# Side-chain recognition between a minibinder and lysozyme

A proline sits in a loop of the target, lysozyme, with two phenylalanines of a 68-residue minibinder resting against its rigid ring. The surrounding site combines loops and helices, offering nonpolar surfaces, charged side chains and exposed backbone.

Target sequence: MTNLPTPGVDLIKEFEGCNLRAYPDPLTGGKPITIGWGATKKLDGSNWQLGETITQDEADKLLVTQLEKNYLPPLQKIPSWSDLTTNQKGAILSFSYNLGSNFYNASGFTSISRLLKNPELWSDAKEVERIFSLYCNPGSSVEVGLRRRRIAEAKLWLNHYSVQS

Starting binder sequence: MERYRELFREYFYAYVSDEELREFAERAYDVFYRQVIAPTDADEDDIIEMVIAFAHLFAHRFGIKGFR

The binder's third helix makes most of the contacts, and its second helix adds others. Each design below alters the working design, meaning the best one so far, and is compared with it. All structures and binding effects here are computed, not measured.

## Threonine in place of Ile52

With threonine in place of Ile52, in the binder's third helix, the complex shows essentially unchanged predicted binding. Isoleucine lies against the target's Ser107 and Gly108, while the smaller threonine reaches only Gly108. The lost contact appears to matter little, and the working design keeps isoleucine.

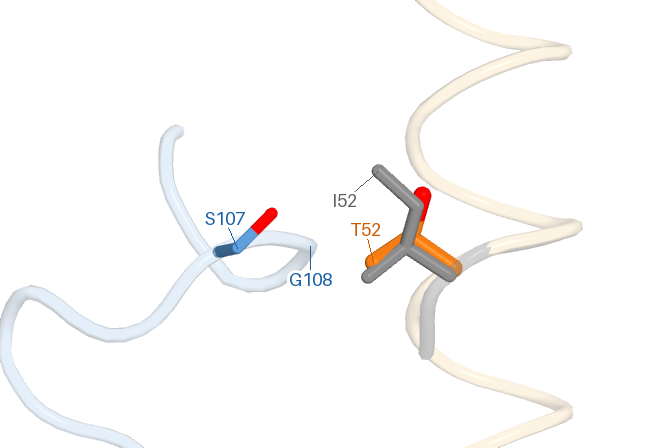
Threonine (orange) in place of binder Ile52 (gray), beside target Ser107 and Gly108 (blue). Each close-up shows one of several predicted models, with close polar atoms joined by dashes; the description keeps to bonds found in a majority of the models.

## Lysine in place of Glu49, glutamine in place of Ala53

Placed together in the working design, lysine at 49 and glutamine at 53 seem unfavorable to predicted binding. Glu49 hydrogen-bonds to the backbone of target Thr110 and Ser111 and to the hydroxyls of Ser111 and Tyr135. One turn along, Ala53 fits against target Phe109 and Tyr135. The altered binder cannot be placed reliably. Charge reversal, added bulk or both could be responsible, and neither substitution is kept.

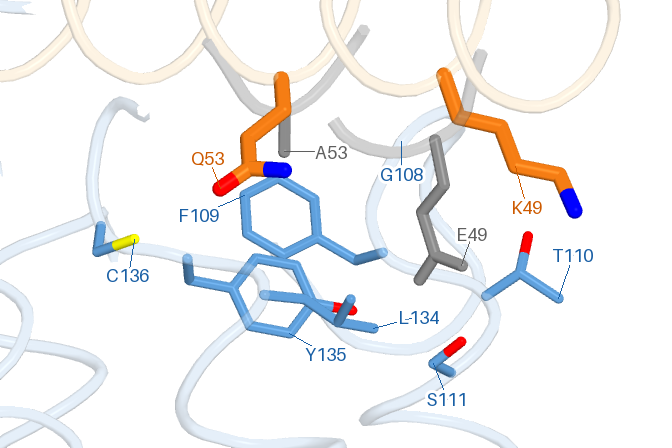
Lysine and glutamine in place of binder Glu49 and Ala53, near target Phe109, Thr110, Ser111 and Tyr135.

## Tyrosine in place of His60

For binding to the target, tyrosine in place of His60 is predicted to be harmful. This third-helix histidine nestles against target Tyr71, Leu99 and Gly100 and hydrogen-bonds to the backbone of Tyr97. Tyrosine yields no dependable bound structure, perhaps because its longer ring puts the polar group in a different spot. Histidine stays.

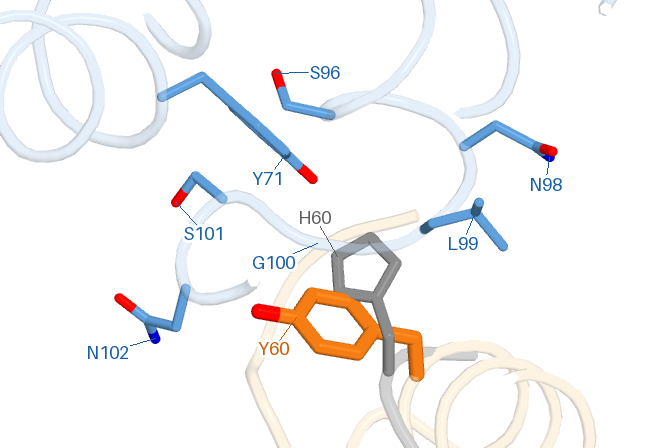
Tyrosine in place of binder His60, near target Tyr71, Leu99 and Gly100.

## Leucine in place of His60

Following substitution of leucine for His60, the complex shows impaired binding in the prediction. Leucine is close to histidine in size, but its side chain cannot hydrogen-bond to the backbone of target Tyr97. That is a plausible cause, although the bound arrangement is too uncertain to inspect. The substitution is dropped.

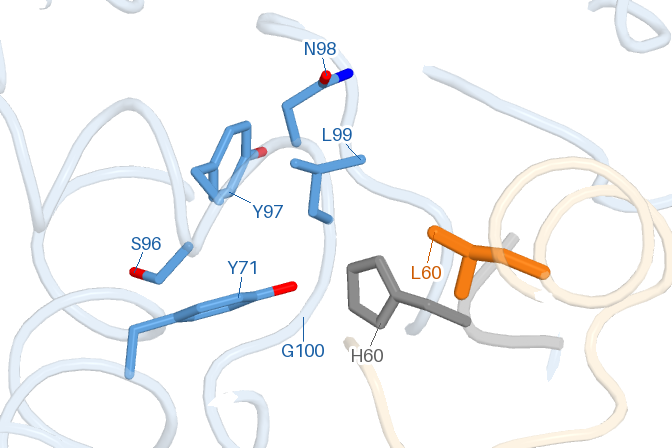
Leucine in place of binder His60, near target Tyr71, Tyr97 and Leu99.

## Leucine in place of Phe24

It seems that leucine in place of Phe24, in the working design's second helix, is favorable to predicted binding. Phenylalanine rests on target Thr28, whereas leucine only grazes it, so the contacts do not explain the gain. Leu24 is carried forward.

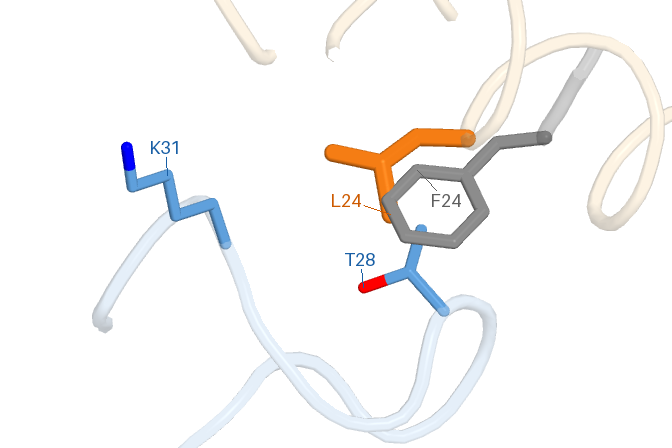
Leucine in place of binder Phe24, beside target Thr28 and Lys31.

## Arginine in place of His60, methionine in place of Phe62

For modelled binding, arginine at 60 together with methionine at 62 is detrimental. In the working design, His60 now also hydrogen-bonds to target Tyr71, and Phe62 covers target Lys31 and Pro32. With both rings exchanged for flexible chains, no convincing complex emerges. The two effects cannot be separated, and both original residues stay.

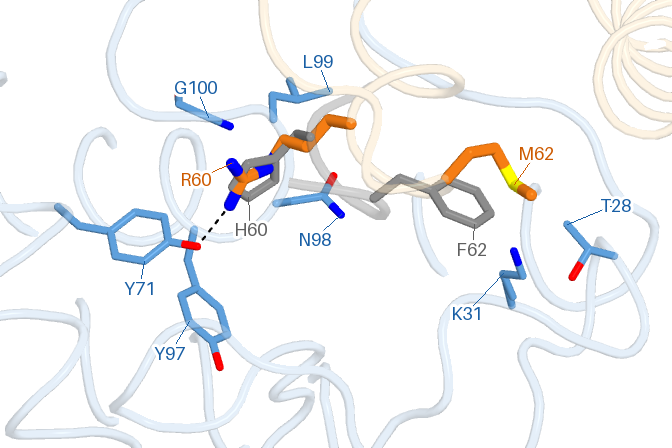
Arginine and methionine in place of binder His60 and Phe62, with target Lys31, Tyr71, Tyr97 and Leu99.

## Methionine in place of Leu57

With methionine in place of Leu57, the complex shows greatly improved predicted binding. This third-helix leucine touches target Leu99 and Asn137, and methionine retains only Leu99. Elsewhere, binder Gln35 gains a hydrogen bond to the backbone of target Ser140, and binder Phe58 meets target Leu27. The unbranched chain may let the helices settle more comfortably. Met57 joins the working design.

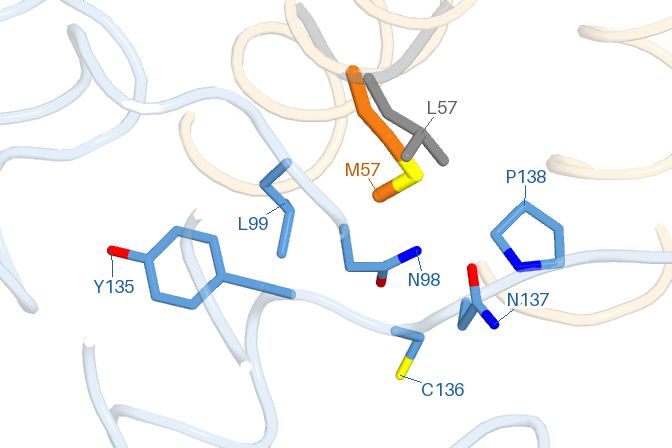
Methionine in place of binder Leu57, among target Leu99, Asn137 and Pro138.

## Valine in place of Phe32

Valine in place of Phe32, in the second helix, appears unfavorable to computed binding. The aromatic ring lies against target Pro138, while valine merely brushes target Cys136 and Leu146. Binder Gln35 also loses its hydrogen bonds to the backbone of target Gly139 and Ser140, suggesting that the ring helps hold the helix against this loop. Phe32 is retained.

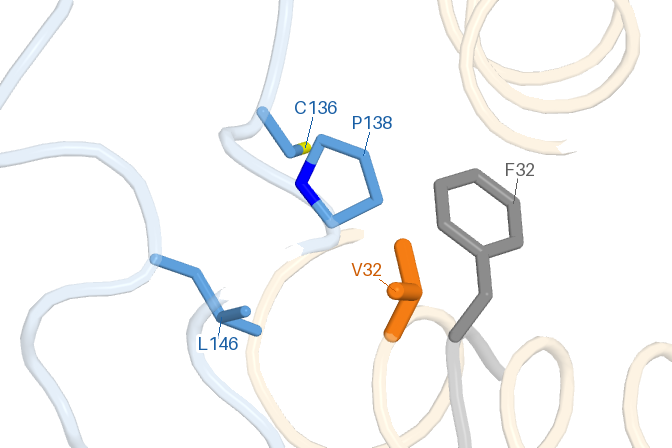
Valine in place of binder Phe32, near target Cys136, Pro138 and Leu146.

## Alanine in place of His60, glutamate in place of Phe62

For binding to lysozyme, alanine at 60 with glutamate at 62 is predicted to be very harmful. Alanine cannot reproduce histidine's hydrogen bonds to target Tyr71 and Tyr97, and glutamate puts a charge where a ring covered target Lys31 and Pro32. The binder has no well-defined placement, and either change could be the cause. Both are discarded.

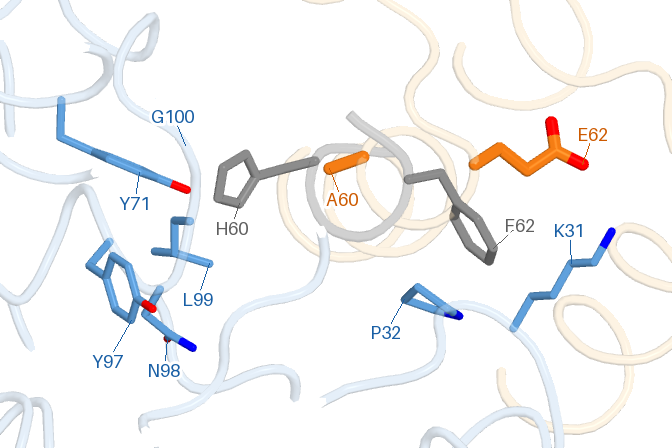
Alanine and glutamate in place of binder His60 and Phe62, with target Lys31, Pro32, Tyr71 and Tyr97.

## Methionine in place of Asp46

Following substitution of methionine for Asp46, early in the third helix, predicted binding is severely impaired. Both side chains contact target Leu134, but only aspartate forms a salt bridge with target Arg130. Binder Glu49 also loses its packing against target Tyr135. Nonpolar bulk seems a poor exchange for the charge pair, and Asp46 stays.

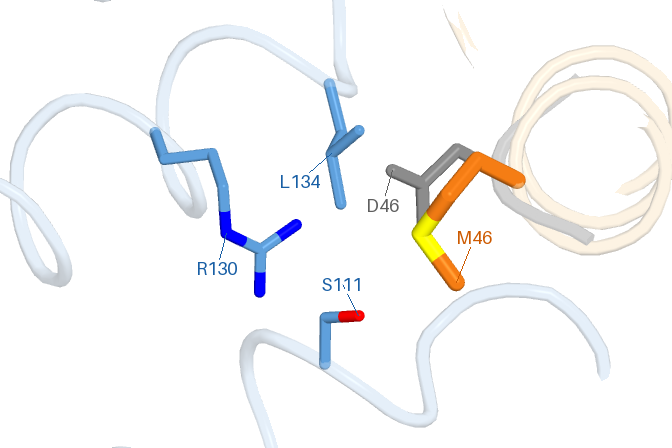
Methionine in place of binder Asp46, near target Ser111, Arg130 and Leu134.

## Leucine in place of Ala53

It seems that leucine in place of Ala53 is strongly unfavorable to modelled binding. Alanine's methyl group sits directly against target Phe109 and Tyr135. Leucine gives no trustworthy complex, probably because its extra carbons have nowhere to go. The working design keeps alanine.

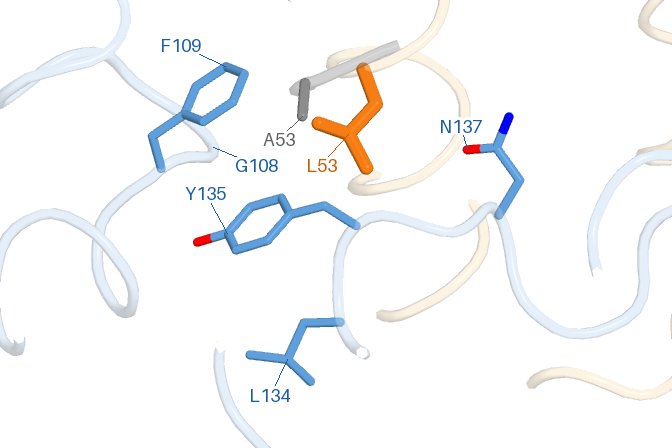
Leucine in place of binder Ala53, beside target Phe109 and Tyr135.

## Threonine in place of Ile52, valine in place of Phe58

For binding to the target, threonine at 52 combined with valine at 58 is predicted to be beneficial. Threonine here preserves contact with target Ser107 and Gly108, while valine gives up phenylalanine's contact with target Leu27 and Thr28. Binder Glu20 and Leu24 now reach target Lys31, although some contacts elsewhere disappear.

Threonine alone was neutral earlier, which hints that trimming position 58 lets the second helix move closer, but valine is not examined by itself. Both substitutions are carried forward.

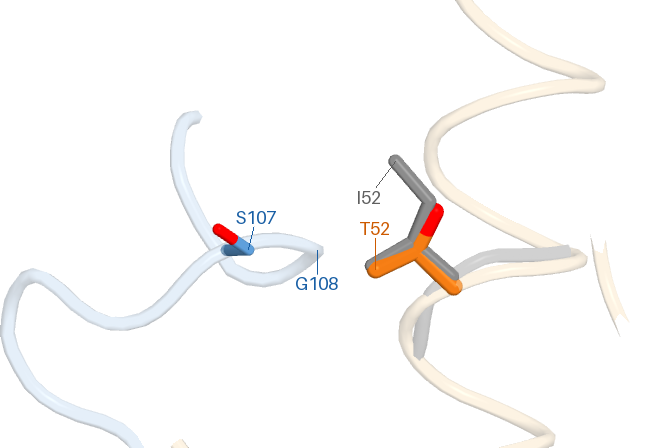
Threonine in place of binder Ile52, with target Ser107 and Gly108.

## Leucine in place of Gln35

With leucine in place of Gln35, in the second helix, the complex shows weaker predicted binding. Glutamine leans on target Pro138 and hydrogen-bonds to the backbone of Gly139. Leucine does neither and only skims target Leu146, so this loop appears to prefer a polar partner here. Gln35 remains.

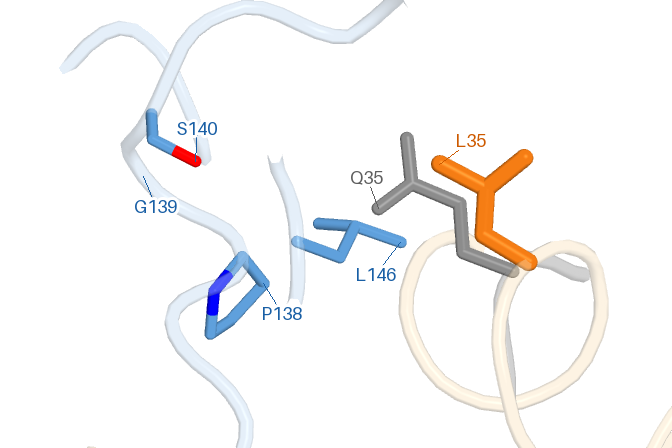
Leucine in place of binder Gln35, near target Pro138, Gly139 and Leu146.

## Phenylalanine in place of Thr52

Phenylalanine, when put in place of Thr52 in the working design, seems favorable to computed binding. Threonine touches target Ser107 and Gly108, whereas the ring lies on Ser107 alone. Binder Tyr11 and Ala53 gain contact with target Ser107 and Gly108, respectively. This broader coverage of the loop may outweigh the loss of binder His56's hydrogen bond to the Ser107 backbone. Phe52 is adopted.

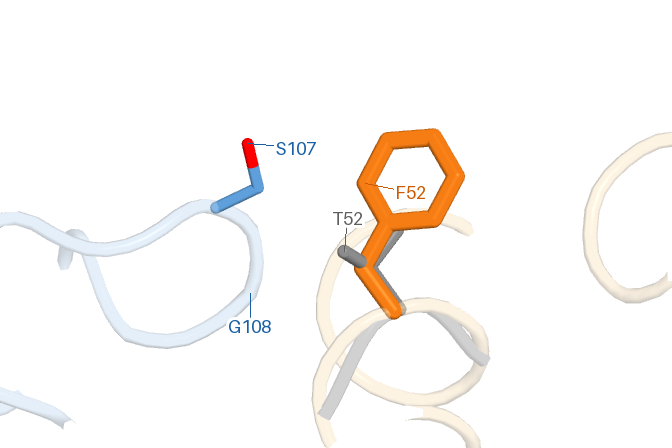
Phenylalanine in place of binder Thr52, beside target Ser107 and Gly108.

## Leucine in place of Ala53, alongside Phe52

For predicted binding, leucine in place of Ala53 is highly damaging in this setting too. Alanine now fits against target Gly108 as well as Phe109 and Tyr135, and leucine again leaves the binder without a reliable position. Crowding remains the likely reason, and alanine is kept.

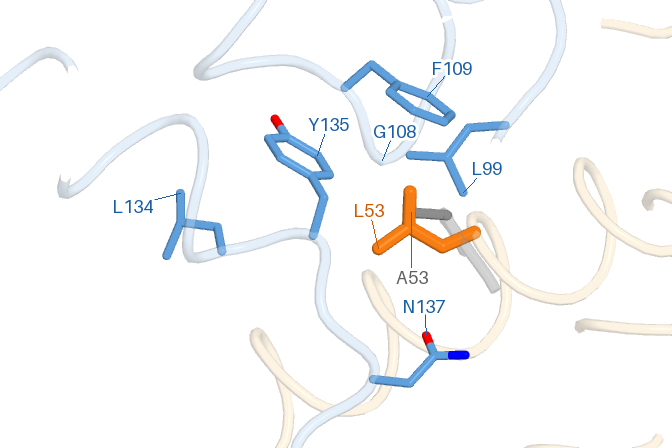
Leucine in place of binder Ala53, among target Gly108, Phe109 and Tyr135.

## Isoleucine in place of Arg68

Following substitution of isoleucine for Arg68, in the binder's terminal loop, modelled binding is about the same. Arginine hydrogen-bonds to target Asn102 and the backbone of Tyr104. Isoleucine instead settles on target Asn70 and Tyr71, while its backbone bonds to target Ser101 and Asn102. The tail apparently trades one attachment for a comparable one. Arg68 stays.

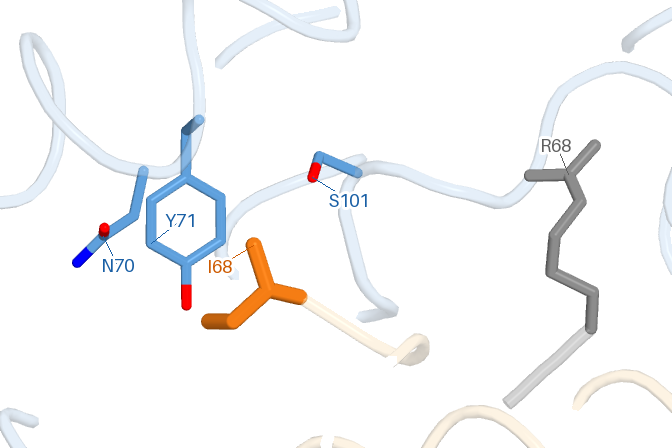
Isoleucine in place of binder Arg68, near target Asn70, Tyr71 and Ser101, with the old binder overlaid on the new pose.

## Leucine in place of His60, alongside Met57

In the present working design, leucine in place of His60 seems highly unfavorable to predicted binding. Leucine makes only glancing contact with target Leu99 and Gly100, and the hydrogen bonds to target Tyr71 and Tyr97 vanish. Binder Glu20 and Leu24 also lose their packing on the target, suggesting that histidine helps orient the whole binder. It is retained.

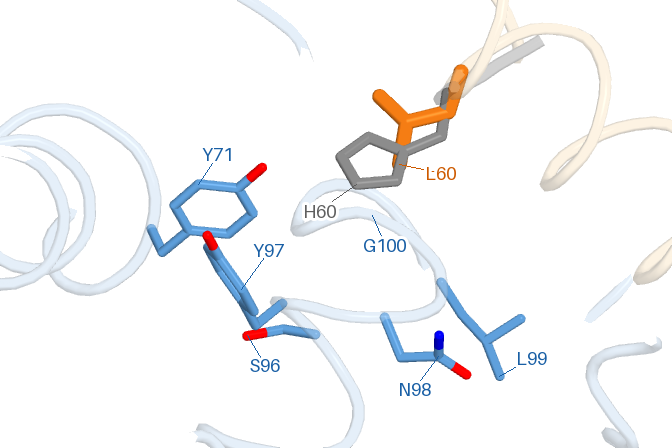
Leucine in place of binder His60, with target Tyr71, Tyr97, Leu99 and Gly100.

## Lysine in place of Glu49

For binding to the target, lysine in place of Glu49 is predicted to be severely harmful on its own. The carboxylate can accept hydrogen bonds from target Thr110, Ser111 and Tyr135 at the start of a helix, where negative charge is generally welcome. Lysine's positive donor group is presumably mismatched there, and no credible bound structure results. Glu49 stays.

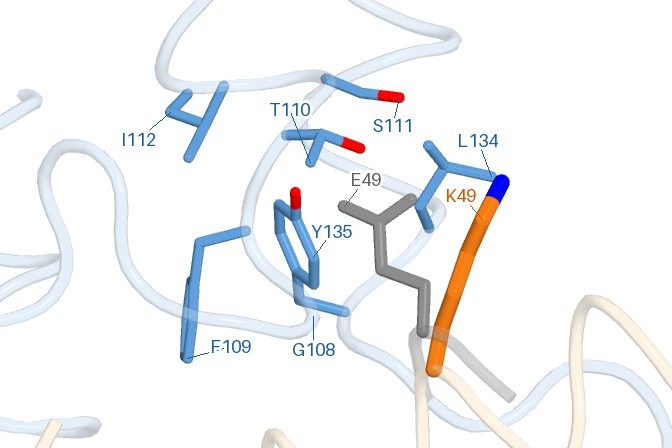
Lysine in place of binder Glu49, near target Thr110, Ser111 and Tyr135.

## Arginine in place of Met50, tyrosine in place of His56

With arginine at 50 and tyrosine at 56, both in the third helix, the complex shows greatly impaired predicted binding. Met50 rests on target Leu134 and His56 on target Phe109, but their replacements cannot be located with confidence. A charge on a nonpolar patch or an oversized ring could each contribute. Neither substitution is kept.

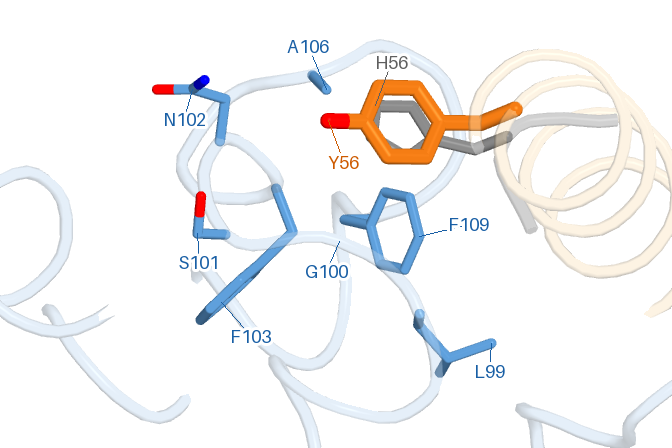
Tyrosine in place of binder His56, near target Leu99, Ala106 and Phe109.

## The resulting binder

The best design overall has leucine in place of Phe24, phenylalanine in place of Ile52, methionine in place of Leu57 and valine in place of Phe58. Its predicted binding is far better than that of the starting design, and its interface is modelled with confidence.

Final binder sequence: MERYRELFREYFYAYVSDEELRELAERAYDVFYRQVIAPTDADEDDIIEMVFAFAHMVAHRFGIKGFR

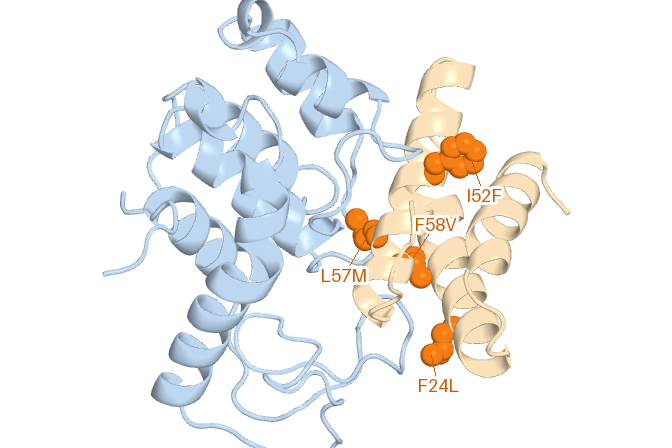
The final complex, with lysozyme pale blue, the binder pale orange and the side chains that differ from the start as orange spheres.

## What this lysozyme site asks of a binder

The predictions favor a third helix that carries well-matched polar groups. Glutamate at 49 meets target Thr110, Ser111 and Tyr135, and histidine at 60 meets target Tyr71 and the Tyr97 backbone. Aspartate is much preferred to methionine at 46, although its salt bridge to target Arg130 does not persist in the final model.

Along the same helix, shape appears decisive. The favored residues are a small alanine at 53 against target Phe109 and Tyr135, a flexible methionine at 57 against target Leu99 and Pro138, and an aromatic ring at 52 over target Ser107. On the binder's second helix, phenylalanine at 32 and a hydrogen-bonding glutamine at 35 engage the target's Pro138 loop. Near target Thr28, less bulk is favored at binder position 24 and possibly at 58, while position 68 accepts either arginine or isoleucine.

The predictions argue against reversing the charge at 49, enlarging 53, shrinking 32, making 35 or 46 nonpolar, or replacing the histidine at 60. Binder Met50, His56 and Phe62 change only in unfavorable pairs, so keeping them is prudent, though their individual contributions remain unresolved.